User: A binder to Escherichia coli ATP synthase subunit delta faces a helical surface where hydrophobic side chains lie among charged ones. How can it bury the former while satisfying the latter?

Target: MSEFITVARPYAKAAFDFAVEHQSVERWQDMLAFAAEVTKNEQMAELLSGALAPETLAESFIAVCGEQLDENGQNLIRVMAENGRLNALPDVLEQFIHLRAVSEATAEVDVISAAALSEQQLAKISAAMEKRLSRKVKLNCKIDKSVMAGVIIRAGDMVIDGSVRGRLERLADVLQS

Starting binder: SVQADLNAFERLITGLENDPRGPEAGLHAIAIRMYQYQFEDNTSPRSRELQARAKAIIDRVSQ

Predicted starting complex, target first:
């Protein structure tokens, strides 16, 4: 179990990042749940423990899943079979659900500025927003020369516009209060 | 094994680099990302080279 958890993590992270990027997190969770159940089927479990070539095993697994896997889900199965890790699918599902839960508890914060901000400036903004929102934050840095100077912070409907004076210290003080 | 996984990573990257239609990012993005996560802390010259080649493919298809 712990070995499968360790090897499952890269697959879960890759699937989750892809799912977020393509706005398909719910579909991916459904696909992974179905695939994990297939690994528990007695006939499939016997195949997984046998000596089938990775390509043959992958295509057999995909055929059993049928239309429950889209082409991207099938590609995950192929790479896991090539690396001999289809047995880790239940752990991939578990890690995927965990990544989803963490992501839903993290606030996305857009930081819009005319020029790239230093790492120190970003750390101050991140800490201030975490305190203000009472949760972890993910800063999305965007360069928009039309801002001219200063920083605009956007978190959902909340907007903090520090661009008029371009004074980051004043903005950081407001966010920390 | 680490070597077997690196060989698989290299086969994927080489195949995508040689595809005359260019990489189909949606079809291969999960595999590329999986290997990137698997080897993110592996600093060997081979791992670094494969990760750089993978990044180049991702950058090209996101244009």
């Amino acid at each position: 179990m712990s070995e499968f958890i360790t090897v499952a993590r890269p697959y879960a992270k890759a699937a989750f990042d892809f799912a977020v990027e393509h706005q398909s997190v719910e579909r991916w969770q459904d696909m992974l749940a179905f695939a994990a159940e297939v690994t528990k089927n007695e006939q499939m479990a016997e195949l997984l423990s046998g000596a089938l070539a990775p390509e043959t095993l992958a295509e057999s697994f995909i055929a059993v899943c049928g239309e429950q896997l889209d082409e991207n889900g099938q590609n995950l199965i192929r790479v896991m079979a090539e690396n001999g890790r289809l047995n880790a699918l239940p752990d991939v599902l578990e890690q995927f659900i965990h990544l989803r839960a963490v992501s839903e508890a993290t606030a996305e914060v857009d930081v819009i500025s005319a020029a790239a901000l230093s790492e120190q400036q970003l750390a101050k903004i991140s800490a201030a927003m975490e305190k203000r929102l009472s949760r972890k934050v993910k800063l999305n840095c965007k360069i928009d020369k039309s801002v001219m100077a200063g920083v605009i912070i956007r978190a959902g409907d909340m907007v903090i516009d520090g661009s008029v004076r371009g004074r980051l210290e004043r903005l950081a003080d407001v966010l920390q209060s | 094994s680490v070597q077997a996984d690196l060989n698989a990573f290299e086969r994927l990257i080489t195949g995508l680099e040689n595809d005359p239609r260019g990489p189909e990012a949606g079809l291969h993005a999960i595999a590329i990302r999986m290997y990137q996560y698997q080897f993110e802390d592996n600093t060997s010259p081979r791992s670094r080279e494969l990760q750089a080649r993978a990044k180049a493919i991702i950058d090209r298809v996101s244009q």

Model: Comparing each mutant with its parent, the best design so far, offers clues. Every structure and outcome here reflects a computed view of the interface, not an experimental measurement.

User: Gly26, in the binder's second helix, only grazes target Phe18 and Asn72. Is the binder improved by Gly26 to Leu?

Model: It appears not; predicted binding worsens. Leucine makes little contact itself, while binder Ala29, Ile30 and Ala31 lose some of their original packing. The added bulk may shift the helix.

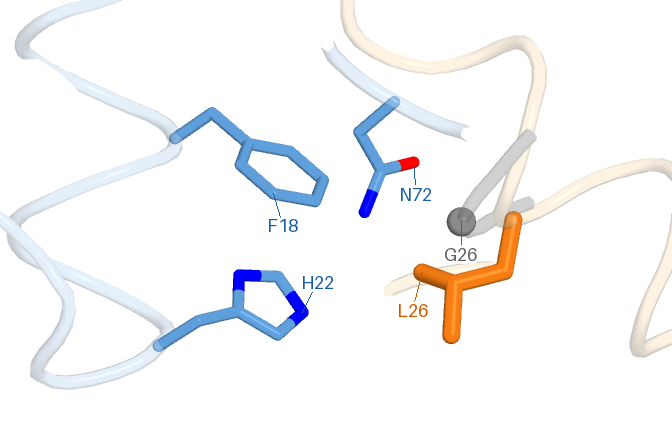
Gly26 to Leu, with the old residue gray, the new one orange, and target Phe18, His22 and Asn72 blue. Each close-up shows one of several predicted models, with close polar atoms joined by dashes; some don't hold up in repeat predictions, and the text doesn't count them.

User: Met34, on the same helix, rests against target Pro10 and Tyr11. How should Met34 to Trp rank against the parent?

Model: Far below it in predicted binding. No reliable pose emerges, so the contacts cannot explain why, though the rigid indole may simply be too large.

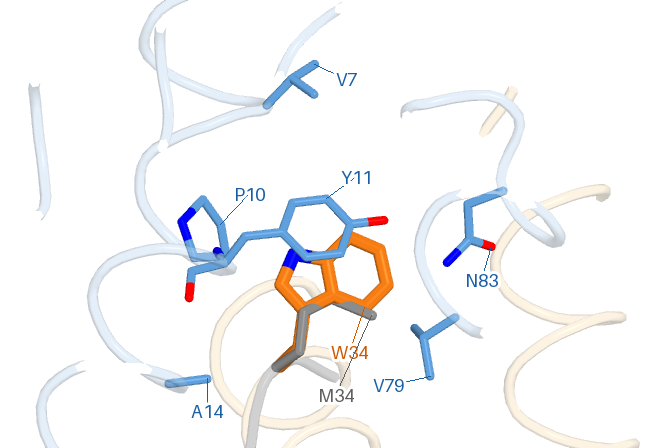
Met34 to Trp, with target Pro10, Tyr11, Ala14 and Val79.

User: Leu27, also in helix 2, touches target Glu71 and makes a backbone hydrogen bond to Asn75. Does Leu27 to Lys give a stronger binder, a weaker one or no change?

Model: A much stronger binder, as modelled, and it becomes the parent. Lysine lies along target Asn75, Arg78 and Val79 and forms a salt bridge with Glu82, although binder Asp5 loses its bridge to target Arg85. This largely polar patch probably suits a polar side chain better than leucine.

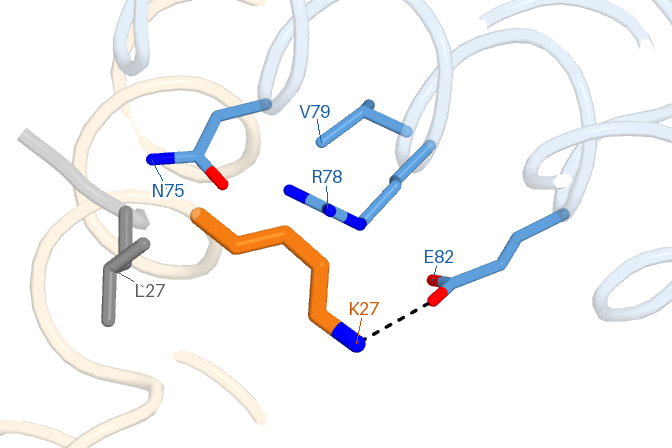
Leu27 to Lys near target Asn75, Arg78, Val79 and Glu82, with the old binder overlaid on the new pose.

User: Tyr37 in helix 2 covers target Pro10, Lys13, Ala14 and Asp17, hydrogen bonding to the last. Does Tyr37 to His enhance affinity?

Model: Yes, predicted affinity rises slightly, and His37 is kept. It retains the hydrogen bond and the packing against the other three residues. The smaller ring may do the same job with an easier fit.

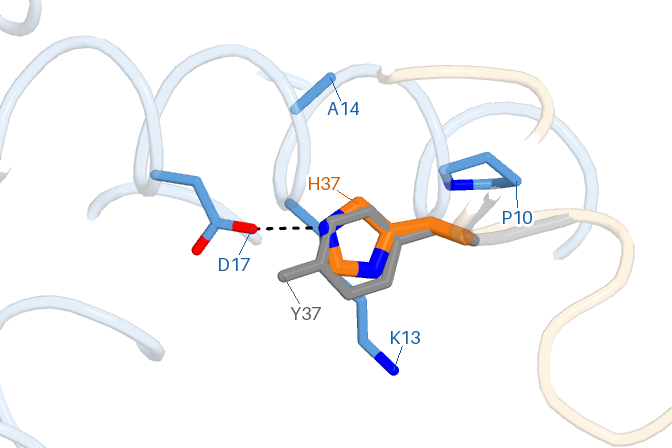
Tyr37 to His, with target Pro10, Lys13, Ala14 and Asp17.

User: With that histidine bonded to target Asp17, is the binder improved by His37 to Glu?

Model: It appears not; computed binding worsens sharply. Glutamate still meets target Pro10 and Lys13, but loses Ala14 and the hydrogen bond. Its negative charge sits close to Asp17, making repulsion the likely cause.

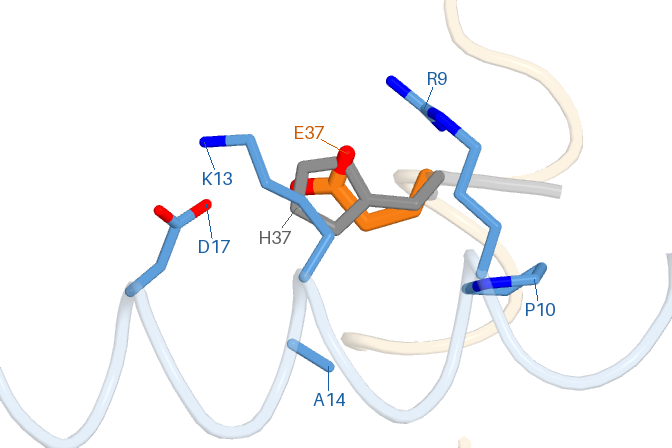
His37 to Glu, with target Pro10, Lys13, Ala14 and Asp17.

User: Glu40, in a binder loop, forms a salt bridge with target Lys13. Where does Glu40 to Trp rank?

Model: Far below the parent in the predictions. Tryptophan finds no lasting contact, and binder Lys27 also loses its bridge to target Glu82. Giving up the loop's charge pair with no packing in return probably accounts for much of the drop.

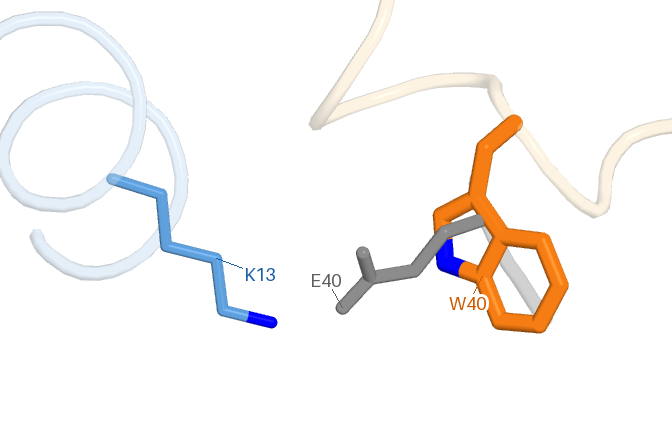
Glu40 to Trp, with target Lys13.

User: Lys27 lies against target Asn75 and Arg78 and pairs with Glu82. Is Lys27 to Arg stronger, weaker or unchanged?

Model: Essentially unchanged in predicted binding, so lysine stays. Arginine reaches the same three residues and keeps the salt bridge, suggesting that either cation fits.

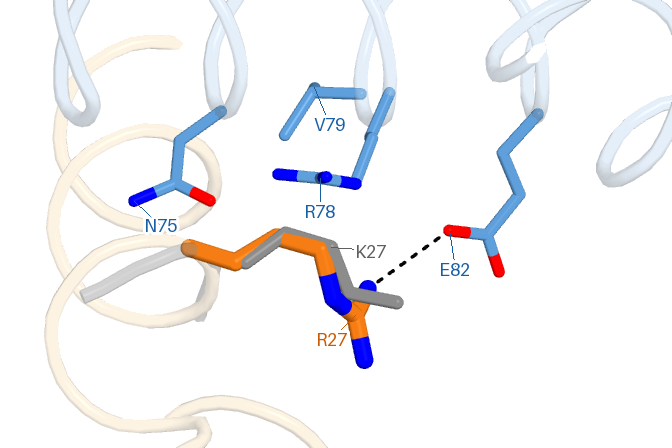
Lys27 to Arg, with target Asn75, Arg78, Val79 and Glu82.

User: Arg33 in helix 2 contacts target Ala14 and Phe18 and forms a salt bridge with Glu21. Does Arg33 to Tyr enhance affinity?

Model: No, expected affinity is greatly diminished. Tyrosine lies against target Ala14, Asp17 and Phe18, but offers Glu21 only a hydrogen bond, and binder Asp59 now sits near that glutamate. This acidic patch seems to need a positive partner.

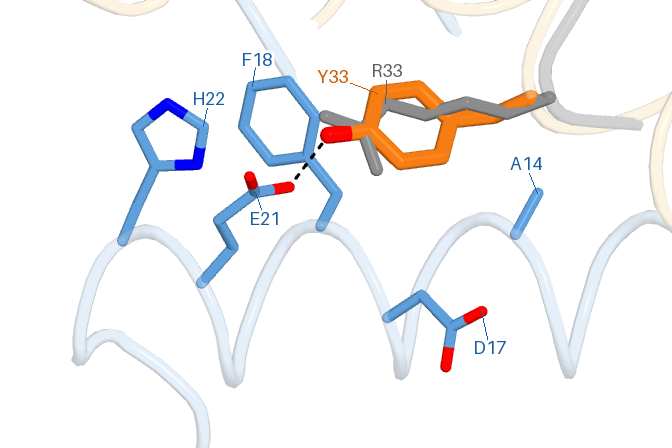
Arg33 to Tyr, with target Ala14, Asp17, Phe18 and Glu21.

User: Ile30 in helix 2 touches target Asn72, Asn75 and Leu76. Is the binder improved by Ile30 to Met?

Model: It appears so; predicted binding improves, and Met30 is carried forward. Methionine reaches a hydrophobic pocket formed by target Phe18, Trp28, Leu76 and Val79. Its flexible, unbranched chain probably settles there more readily than isoleucine does.

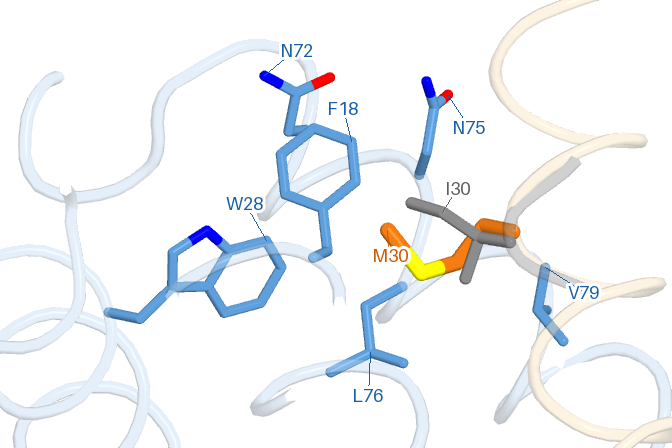
Ile30 to Met, with target Phe18, Trp28, Asn72, Asn75, Leu76 and Val79.

User: In this new parent, Lys27 still meets target Asn75, Arg78 and Glu82. How does Lys27 to Arg rank now?

Model: About level with the parent, as computed, and it is not adopted. Arginine touches target Arg78 but makes no salt bridge, which suggests that the bridge is dispensable.

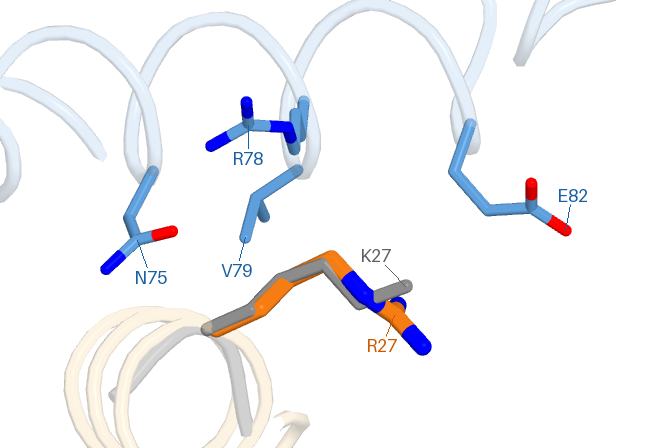
Lys27 to Arg, with target Asn75, Arg78, Val79 and Glu82.

User: Gln38 in helix 2 leans on target Pro10. Would you class Gln38 to Val as stronger, weaker or no change?

Model: No real change is predicted, so glutamine remains. Valine touches the same proline, a contact that apparently does not need the amide.

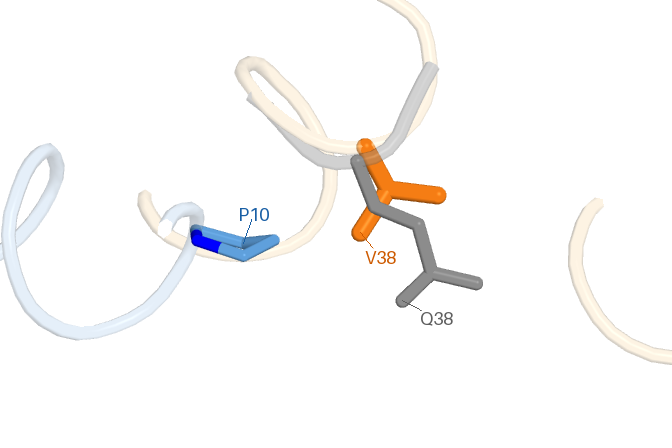
Gln38 to Val, with target Pro10.

User: Returning to Lys27 and its target partners Asn75, Arg78 and Glu82, does Lys27 to Ser enhance affinity?

Model: No, modelled affinity is comparable, and the parent stands. Serine keeps only the Asn75 contact. The earlier gain at this position may therefore owe more to removing leucine than to adding a charge.

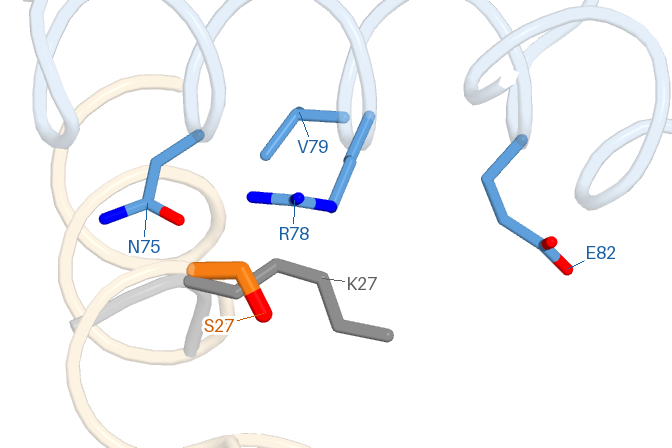
Lys27 to Ser, with target Asn75, Arg78, Val79 and Glu82.

User: The loop's Glu40 still pairs with target Lys13. Is the binder improved by Glu40 to Asp?

Model: It appears not; predicted binding hardly moves, and Glu40 stays. Aspartate bridges to both Arg9 and Lys13 of the target. An acid of either length seems sufficient, with the second bridge adding little.

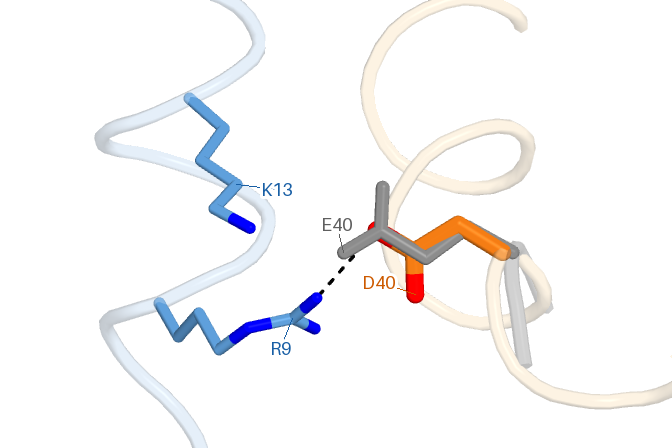
Glu40 to Asp, with target Arg9 and Lys13.

User: With Gln38 resting on target Pro10, how should Gln38 to Phe be ranked?

Model: Roughly level with the parent in predicted binding, so it is not kept. The ring finds only that same proline, so its extra surface probably goes unused.

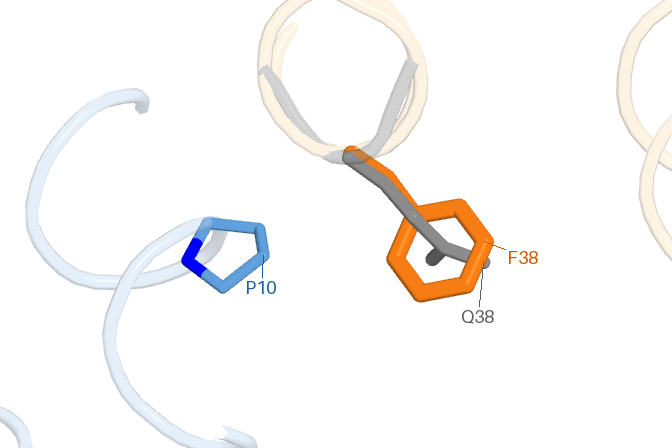
Gln38 to Phe, with target Pro10.

User: Lys27 to Thr again replaces the side chain spanning target Asn75, Arg78 and Glu82. Stronger, weaker or no change?

Model: No appreciable change is computed, and lysine is retained. Threonine touches and hydrogen bonds to target Asn75, consistent with a position that accepts various polar residues.

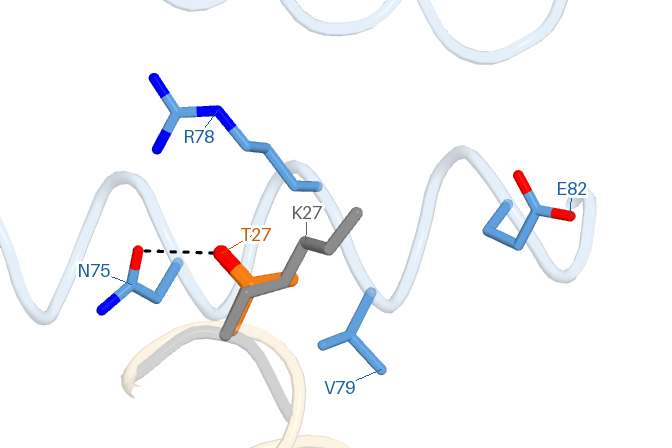
Lys27 to Thr, with target Asn75, Arg78, Val79 and Glu82.

User: Met30 sits among target Phe18, Trp28, Leu76 and Val79. Does Met30 to Tyr show enhanced affinity?

Model: No, predicted affinity falls steeply. Tyrosine trades target Phe18 and Trp28 for Ala14 and Ala15 and hydrogen bonds to the backbone of Tyr11. Binder Arg33 also loses touch with target Phe18. The rigid ring probably cannot follow the pocket's shape.

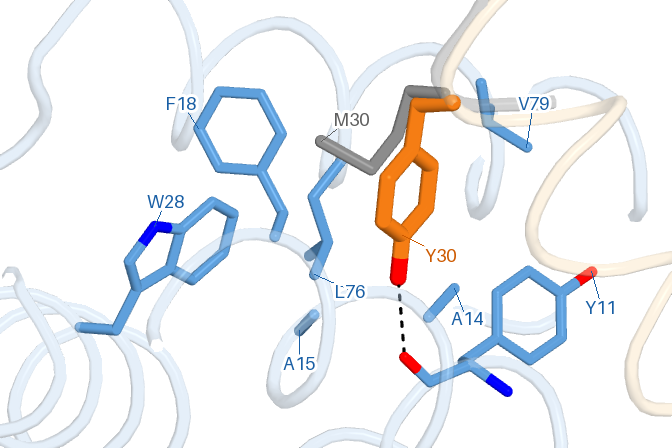
Met30 to Tyr, with target Tyr11, Ala14, Ala15, Phe18 and Trp28.

User: Leu12, in the binder's first helix, has no persistent contact with the target. Is the binder improved by Leu12 to His?

Model: It appears so, by a slight predicted margin, and this mutant becomes the parent. Histidine hydrogen bonds to target Glu82, and binder Tyr35 gains a hydrogen bond to target Asn83. The benefit may come from these added polar links.

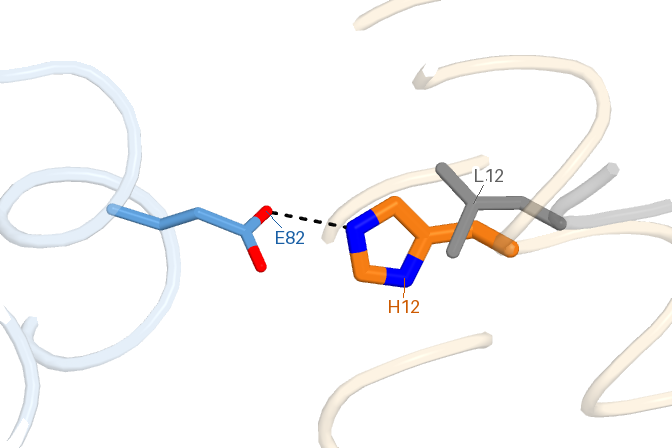
Leu12 to His, with target Glu82.

User: Gly26 now just brushes target Asn75. Where does Gly26 to Tyr rank?

Model: Below the parent in modelled binding. Tyrosine only skims target Asn72 and Asn75, while binder Arg33 loses its packing against target Ala14 and Phe18. As with leucine, bulk here seems to unsettle neighbouring contacts.

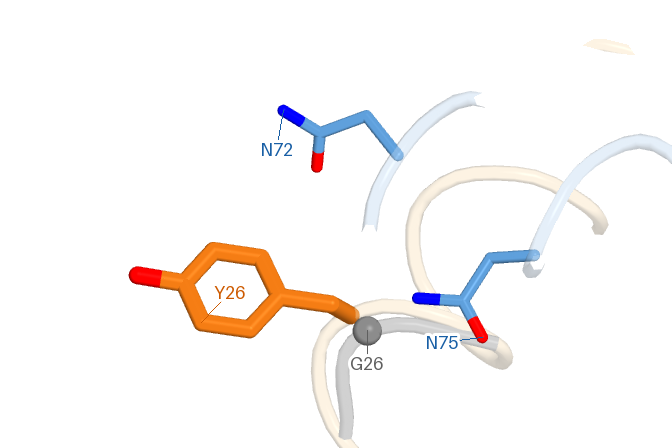
Gly26 to Tyr, with target Asn72 and Asn75.

User: Which design comes out best overall?

Model: The one combining Leu12 to His, Leu27 to Lys, Ile30 to Met and Tyr37 to His. It is predicted to bind far better than the starting design, and its interface is modelled with confidence.

Final binder: SVQADLNAFERHITGLENDPRGPEAGKHAMAIRMYQHQFEDNTSPRSRELQARAKAIIDRVSQ

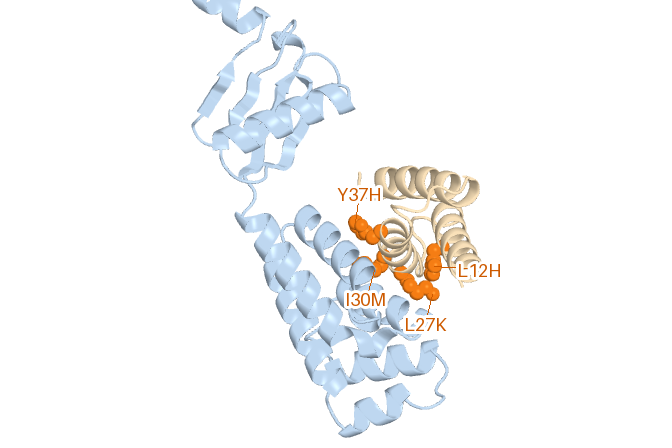
The whole final complex, with the target pale blue, the binder pale orange and the side chains that differ from the start as orange spheres.

User: What does this target want from a binder?

Model: The predictions favor a helix with flexible hydrophobic side chains at its centre: Met30 in the pocket of target Phe18, Trp28, Leu76 and Val79, and Met34 against target Pro10 and Tyr11. Around them, they favor a positive Arg33 for target Glu21, a compact hydrogen-bonding ring at 37 for target Asp17, and an acid at 40 for target Lys13. Histidine at 12, facing target Glu82, adds a little.

Binder position 27 appears to prefer a polar residue, with lysine, arginine, serine and threonine ranking alike, while 38 accepts glutamine, valine or phenylalanine. The predictions argue against bulk at Gly26, leucine at 27, a negative charge at 37, and large aromatic replacements at 30, 33, 34 or 40.